Shaping a nanobody against a PIN-family toxin

The chemical problem at this site is one of mixed character. The target, a putative PIN-family toxin component of a toxin-antitoxin system from Synechococcales, presents helices and loops on which acidic, basic, neutral polar and nonpolar side chains lie close together. A binder must repay the cost of stripping water from whichever polar groups it covers. Every structure and binding effect described here is computed, and none is measured.

The target sequence is: MRRVRVFFDTNVLVSAFLARGLCADLLRLVLAEHTLVSSEVVISELREVLSRKGKLPIAQIHAIETFLRDQPIAPRPEQTLELGLIDADDEWVVASAVLIDADLFVTGDQGVLACVAPPIPIINPRGCWEQLRSPG

The starting nanobody is: QVQLVESGGGLVQPGGSLRLSCAASGFTLEDYDLYWVRQAPGKGPEWLSHMNAFDGSTKYTDSVKGRFTISRDNAKNTLYLQMNSLKPDDTAVYYCVASDIDDGERVYWGQGTQVTVSS

Predicted structure:
């Protein structure tokens, strides 16, 4: 059984760190059985979101960032992909997932999930959970 | 009972304006990722705008940027789309969509409201 390289978009990571639910369970599964990969694009977005919206102490934000930097991390890509997404920033996130050679891109963003012909499989957290828990 | 109810569609001349409303019941819009989507006859759905659940930031596709504005009134639990400088190409059925990242099986759609831009 090959370990899957799983790339979470920023919002999935935010939900995984801030809430108890599917995203948190999925993160634990990926860390235990597979490989979490990420990028400088995601780390930068995550720091901004946790800082602005967060009731998290700065020490917790630093701990999260340190944890992510212990995983395989892509640098910011030189150019984005032309995917036709609502948010051009999401194209940078997907481009960085391609750069780190991710097997799955996990997002709850319905606009990104609607992407036609994505360069890597784009799947929601529930779909990812079902795929990684079910060998068949 | 969870529900999204859209209103404000209609017939308008080119250059005109409309404001669409999407009233939610059974859940709090502020906790959800919110979108406006349109579907013109014979075309696939076009995802126009997104309001991010985490920070309330808004994004727009190039075809509507500068003309359309997504907004939310938390007290009324209602999402809006202000549409200015309307063009015949904006003719479509417009839907509001709400989704929760942890409840990926639950994506709520409104019934759609028709917007027709014609002289």
């Amino acid at each position: 059984m090959r370990r899957v390289r799983v790339f979470f978009d920023t919002n999935v990571l935010v939900s995984a760190f801030l809430a108890r639910g599917l995203c948190a369970d999925l993160l634990r599964l990926v860390l235990a059985e597979h490989t979490l990969v990420s990028s400088e694009v995601v780390i930068s977005e995550l720091r901004e979101v946790l800082s602005r919206k967060g009731k998290l102490p700065i020490a917790q934000i630093h701990a999260i960032e340190t944890f992510l930097r212990d995983q395989p991390i892509a640098p910011r890509p030189e150019q984005t992909l032309e995917l036709g997404l609502i948010d051009a920033d999401d194209e940078w996130v997907v481009a960085s997932a391609v750069l780190i050679d991710a097997d799955l891109f996990v997002t709850g963003d319905q606009g990104v999930l609607a992407c036609v012909a994505p360069p890597i499989p784009i799947i929601n957290p529930r779909g990812c959970w079902e795929q990684l828990r079910s060998p068949g | 009972q969870v529900q999204l109810v859209e209103s404000g569609g209609g017939l308008v001349q080119p250059g005109g304006s409309l404001r669409l409303s999407c009233a939610a019941s059974g859940f709090t819009l502020e906790d959800y990722d919110l979108y406006w989507v349109r579907q013109a006859p014979g075309k696939g759905p076009e995802w126009l705008s997104h309001m991010n659940a985490f920070d309330g930031s808004t994004k727009y596709t190039d075809s509507v940027k500068g003309r359309f504005t997504i907004s939310r009134d938390n007290a009324k639990n209602t999402l809006y789309l202000q549409m200015n400088s309307l063009k015949p190409d904006d003719t479509a059925v417009y839907y509001c969509v709400a989704s929760d990242i942890d409840d990926g099986e639950r994506v709520y759609w409104g019934q759609g409201t028709q917007v027709t831009v014609s002289s």

Residues are numbered sequentially along each chain, without an antibody numbering scheme. Each candidate is made from the best design so far, called the parent, and compared with it. The starting design has no reliably modelled position on the target.

The first candidate combines D55N in CDR2 with V107I in CDR3, and its complex is predicted to be less tight than the parent's. One edit removes a charge and the other enlarges a branched side chain. Neither design docks convincingly, so contacts cannot explain the difference, and both edits are dropped.

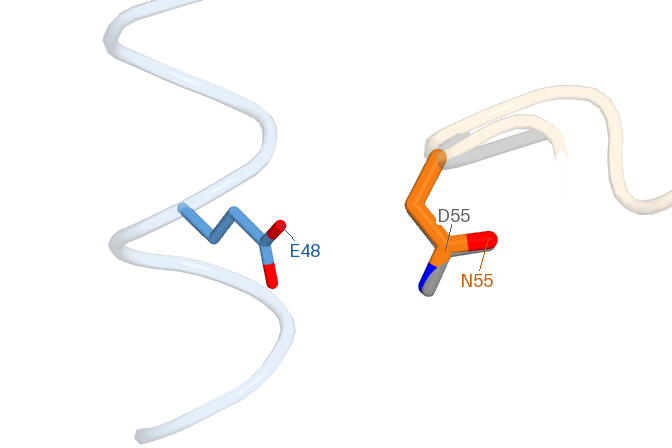
D55N near target Glu48, with the old binder laid onto the new pose, the old side chain in gray, the new in orange and target residues in blue. The close-ups each come from a single predicted structure, whose polar contacts are dashed; the text follows the consensus of the predictions, so the two can differ.

With S99V applied in CDR3, binding is presumably reduced. Valine replaces a small hydroxyl side chain with a branched hydrocarbon, but the binder's placement is uncertain before and after. Ser99 stays.

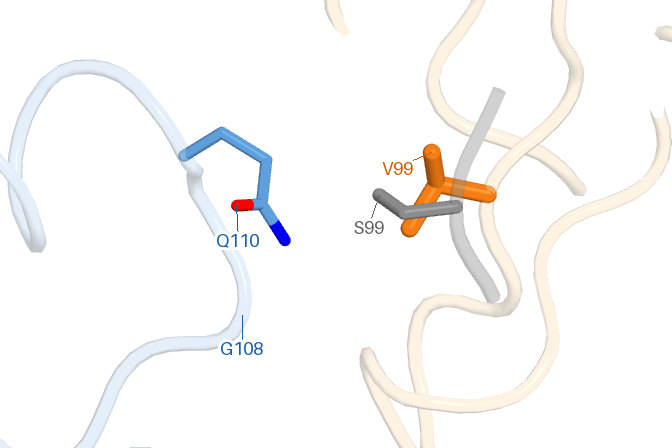
S99V with target Gly108 and Gln110.

Engagement of the target by the F54E variant is predicted to intensify. Where the aromatic Phe54 of CDR2 had no dependable placement, glutamate forms a salt bridge with target Arg52. That arginine adjoins Lys53, so an acid plausibly suits this basic patch and helps orient the binder. This candidate becomes the parent.

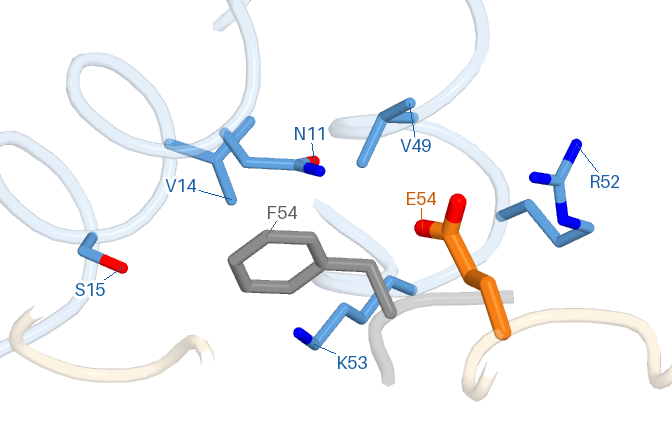
F54E with target residues including Val49, Arg52 and Lys53.

Once S99T is introduced, the modelled interaction weakens greatly. In the parent, Ser99 rests against target Gln110, whereas the threonine variant has no settled binding mode. Threonine keeps the hydroxyl and adds only a methyl group, which suggests very little spare room. The edit is discarded.

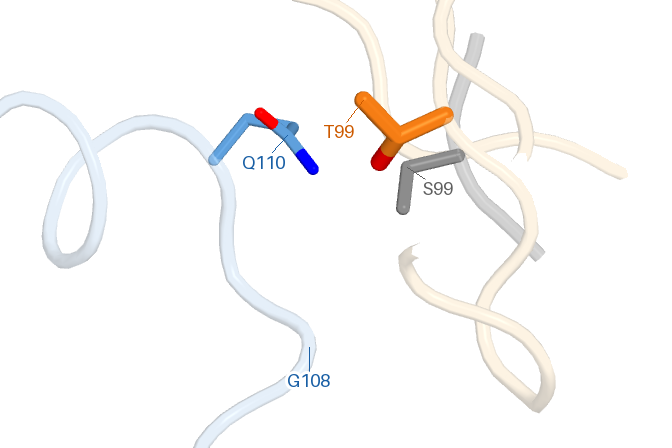
S99T with target Gly108 and Gln110.

The CDR3 edit E105M seems, by prediction, to hurt binding badly. Glu105 lies against target Leu22 and Arg126 and forms a salt bridge with the arginine. Methionine offers similar reach without the charge, and the pose becomes unreliable. The charge pair probably matters, and glutamate is retained.

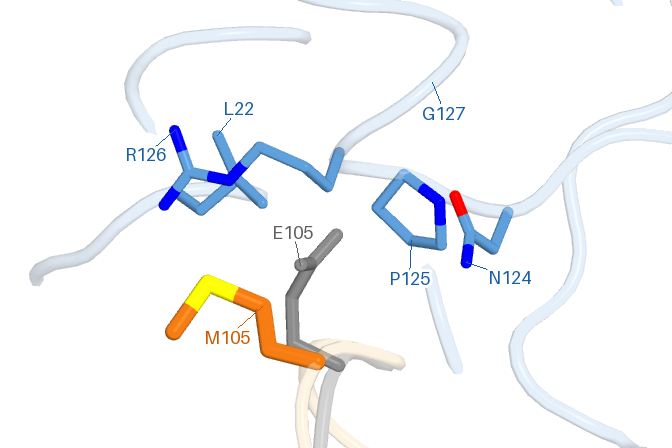
E105M with target residues including Leu22 and Arg126.

The candidate carrying S99Y and D103S, both in CDR3, is expected to bind far less tightly than the parent. Ser99 had contacted target Gln110, while Asp103 only grazed target Leu22, Cys23 and Pro125. The variant cannot be placed with confidence. Crowding by tyrosine would fit the threonine result, but the two edits cannot be separated, and neither is kept.

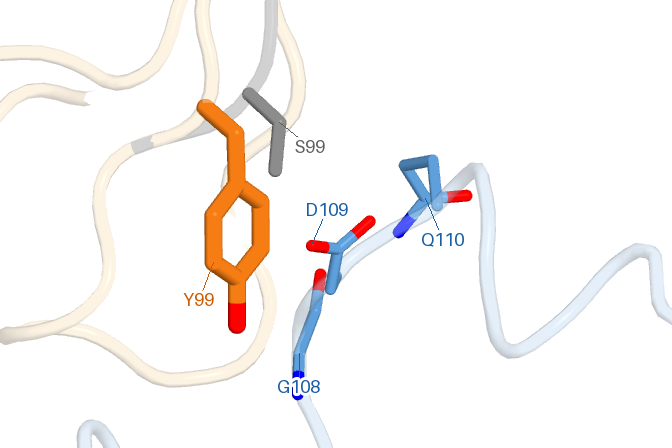
S99Y with target Gly108, Asp109 and Gln110.

With G104W in CDR3, predicted binding is sharply reduced. Gly104 brushes target Gly108 and Asn124, and with tryptophan no clear docking remains. The loop may pass too close to the target to admit a large ring, or may need a backbone shape that favors glycine. The parent stands.

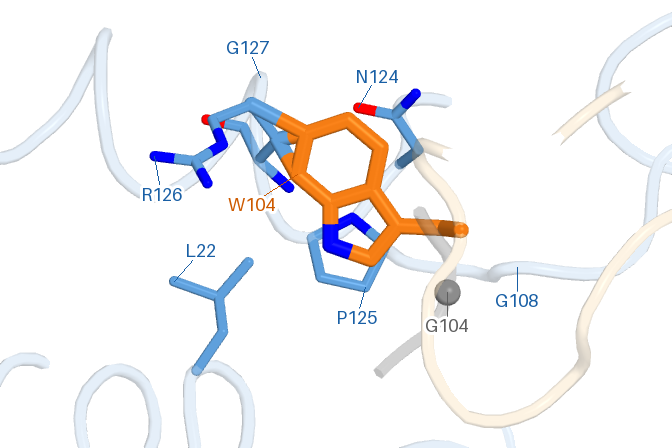
G104W with target residues including Gly108, Asn124 and Pro125.

Computed engagement wanes steeply when Y35R in CDR1 is paired with E105Y. The parent's Tyr35 hydrogen-bonds to target Asp109 and to the backbone of Gln110, against which it also packs, while Glu105 pairs with target Arg126. The candidate gives up both side chains and has no credible pose. Either edit could be responsible, and both are abandoned.

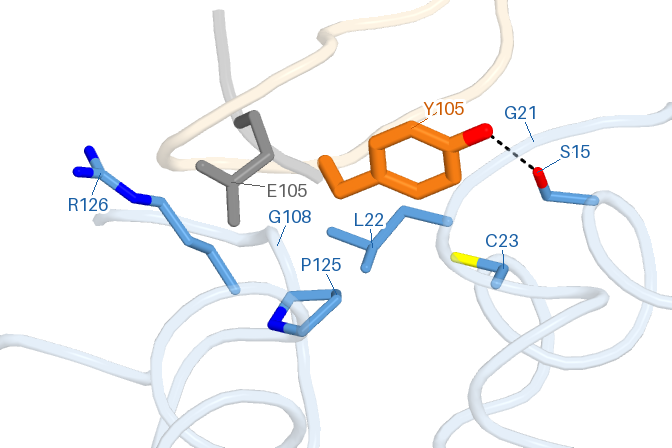
E105Y with target residues including Leu22, Pro125 and Arg126.

Once S99F is made, the interaction is predicted to weaken markedly. Serine's fit against target Gln110 gives way to an undefined binding mode. This time an aromatic ring is tested alone, supporting the inference that the position tolerates little bulk. Serine remains.

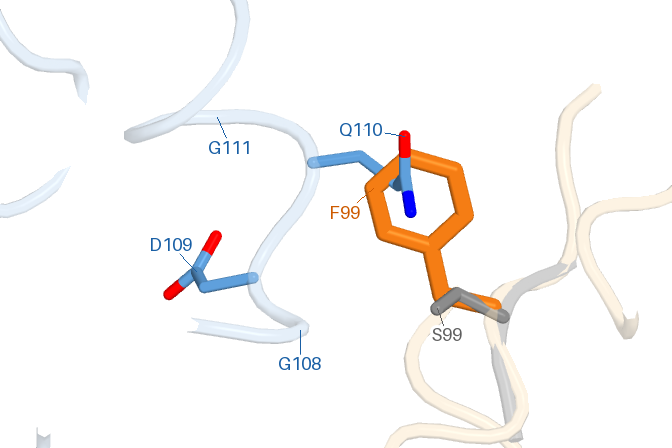
S99F with target Gly108 to Gly111, the variant laid onto the earlier design's pose.

Together, D55Q in CDR2 and D102P in CDR3 appear to help predicted binding greatly. Asp55 had no lasting target contact, and Gln55 only skims target Val49 and Arg52. Asp102 lightly touched target Ser15 and Lys53, whereas Pro102 packs against Ser15 and Cys23 and makes a backbone-to-backbone hydrogen bond with target Gly108. Elsewhere, Glu54 gains packing against target Lys53, and Gly104 gains a backbone hydrogen bond to target Asn124. Proline may stiffen the loop in a useful shape while supplying a compact nonpolar surface, although the gain cannot be assigned to either edit alone. Both pass into the new parent.

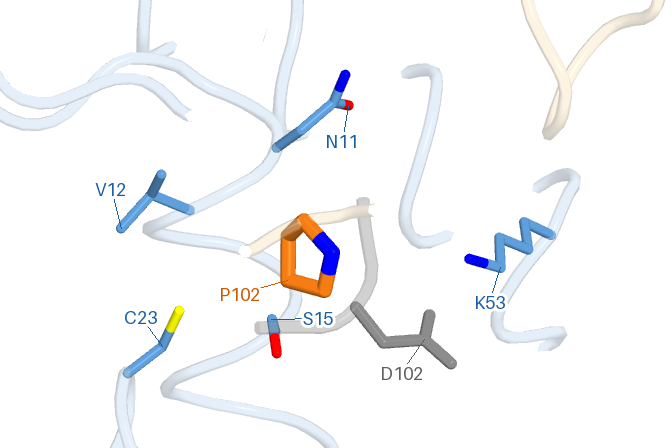
D102P with target residues including Ser15, Cys23 and Lys53.

The complex with the S99R variant is modelled as much less tight than the parent's. Ser99 now hydrogen-bonds to target Gln110 as well as lying against it, and arginine leaves the binder without a trustworthy pose. Although arginine can donate hydrogen bonds, it is presumably too big, like every other replacement tried here. It is rejected.

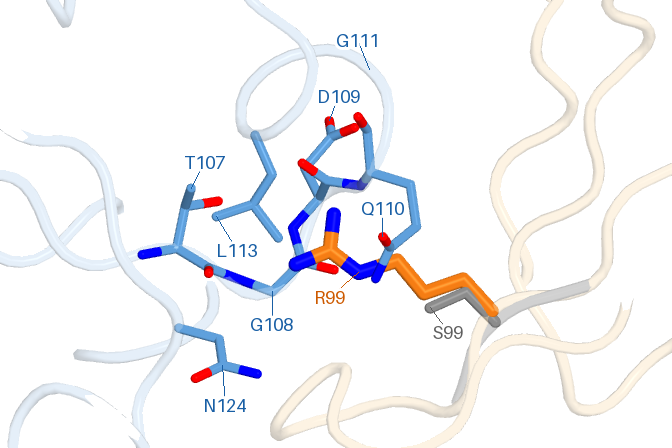
S99R with target residues including Gly108, Asp109 and Gln110, the variant laid onto the earlier design's pose.

With D103N applied, predicted binding is enhanced. Aspartate and asparagine both pack against target Leu22, so the contacts do not account for the gain. One reasonable inference is that a neutral amide costs less than a carboxylate to shield from water beside a leucine. Asn103 is carried forward.

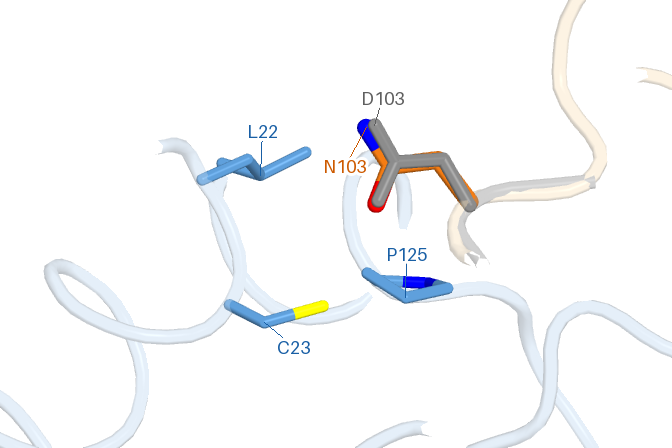
D103N with target Leu22, Cys23 and Pro125.

Engagement by the G104L variant is expected to fall drastically. In the parent, the backbone of Gly104 hydrogen-bonds to target Gln110 and Asn124, while the leucine variant finds no convincing placement. As with tryptophan, a side chain probably obstructs the close approach of the loop. Glycine is kept.

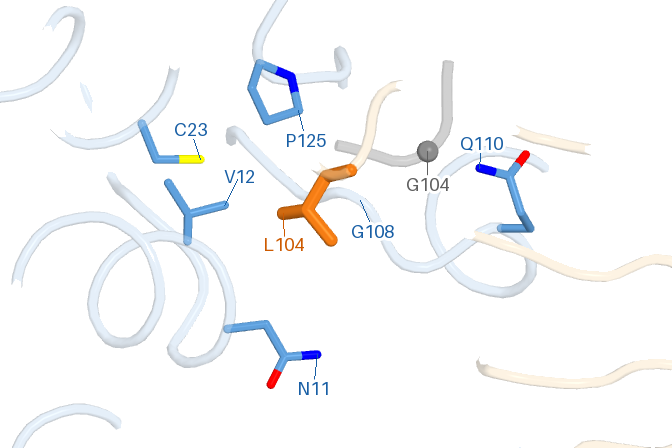
G104L with target residues including Gly108, Gln110 and Pro125.

Once K59R in CDR2 and P102N are introduced, the computed interaction weakens severely. Lys59 packed against target Asp87, and arginine adds a salt bridge to it and contact with target Ile86. Asn102, however, merely brushes target Ser15, where proline sat against both Ser15 and Cys23. Although Asn103 gains contact with target Pro125, the hydrogen bonds from Ser99 to target Gln110 and from Gly104 to target Asn124 disappear. A loosened CDR3 may outweigh the new salt bridge, but neither edit is isolated, and neither is adopted.

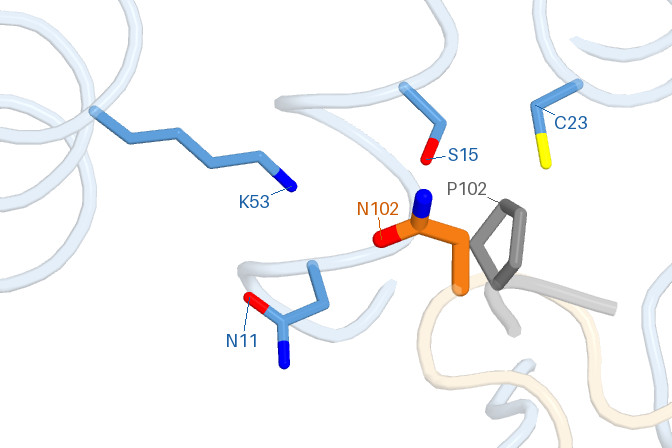
P102N with target Asn11, Ser15, Cys23 and Lys53.

G104P seems very damaging to predicted binding. Glycine's backbone hydrogen bonds to target Gln110 and Asn124 give way to an uncertain pose. Proline adds bulk, restricts the backbone and lacks an amide hydrogen. With tryptophan and leucine also unfavorable, the simplest reading is a need for glycine's small size or conformational freedom, and the parent is unchanged.

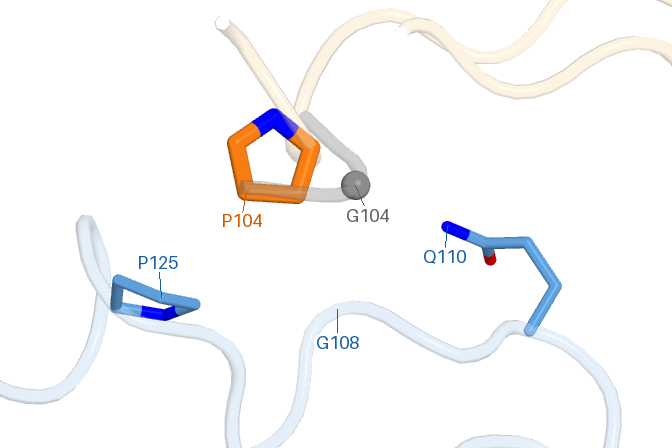
G104P with target Gly108, Gln110 and Pro125, the variant laid onto the earlier design's pose.

The P102F variant is predicted to bind far less tightly than the parent. Phenylalanine keeps the packing against target Ser15 but loses Cys23. Lys59 gains contact with target Ile86, while Gly104 again loses its hydrogen bond to target Asn124. Nonpolar character alone appears insufficient, and proline's compact, constrained ring may be what positions the loop. Pro102 stays.

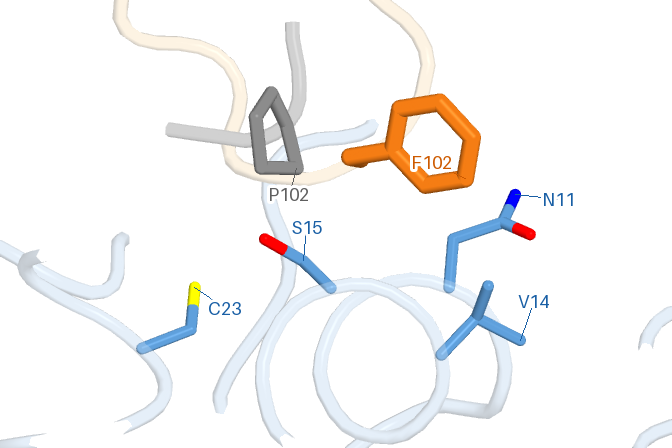
P102F with target Asn11, Val14, Ser15 and Cys23.

The best design overall carries F54E, D55Q, D102P and D103N. It has a confidently modelled interface and is predicted to bind far better than the start.

Its sequence is: QVQLVESGGGLVQPGGSLRLSCAASGFTLEDYDLYWVRQAPGKGPEWLSHMNAEQGSTKYTDSVKGRFTISRDNAKNTLYLQMNSLKPDDTAVYYCVASDIPNGERVYWGQGTQVTVSS

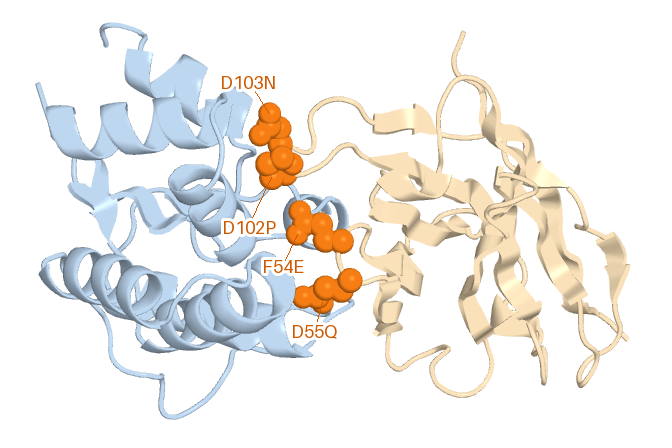
The whole final complex, with the target in pale blue, the binder in pale orange and side chains that differ from the start as orange spheres.

For this target, the predictions favor a closely fitted CDR3 supported by acids facing basic residues. Binder Glu54 ends up paired with target Lys53, and Glu105 with Arg126. Target Gln110 is the hub, hydrogen-bonded by Tyr35, Ser99 and the Gly104 backbone and contacted by Trp47 and Val107. Tyr35 also bonds to target Asp109, and Gly104 to Asn124. Position 99 favors a small serine, 104 a glycine, 102 a proline against target Ser15 and Cys23, and 103 a neutral amide beside target Leu22. Binder Trp47, His50 and Thr61 cover target Ile86, and Lys59 rests on Asp87, although none is tested alone. The predictions argue against enlarging positions 99 or 104, replacing Pro102, removing the acid at 105, or pursuing an extra salt bridge at the expense of the hydrogen bonds made by CDR3.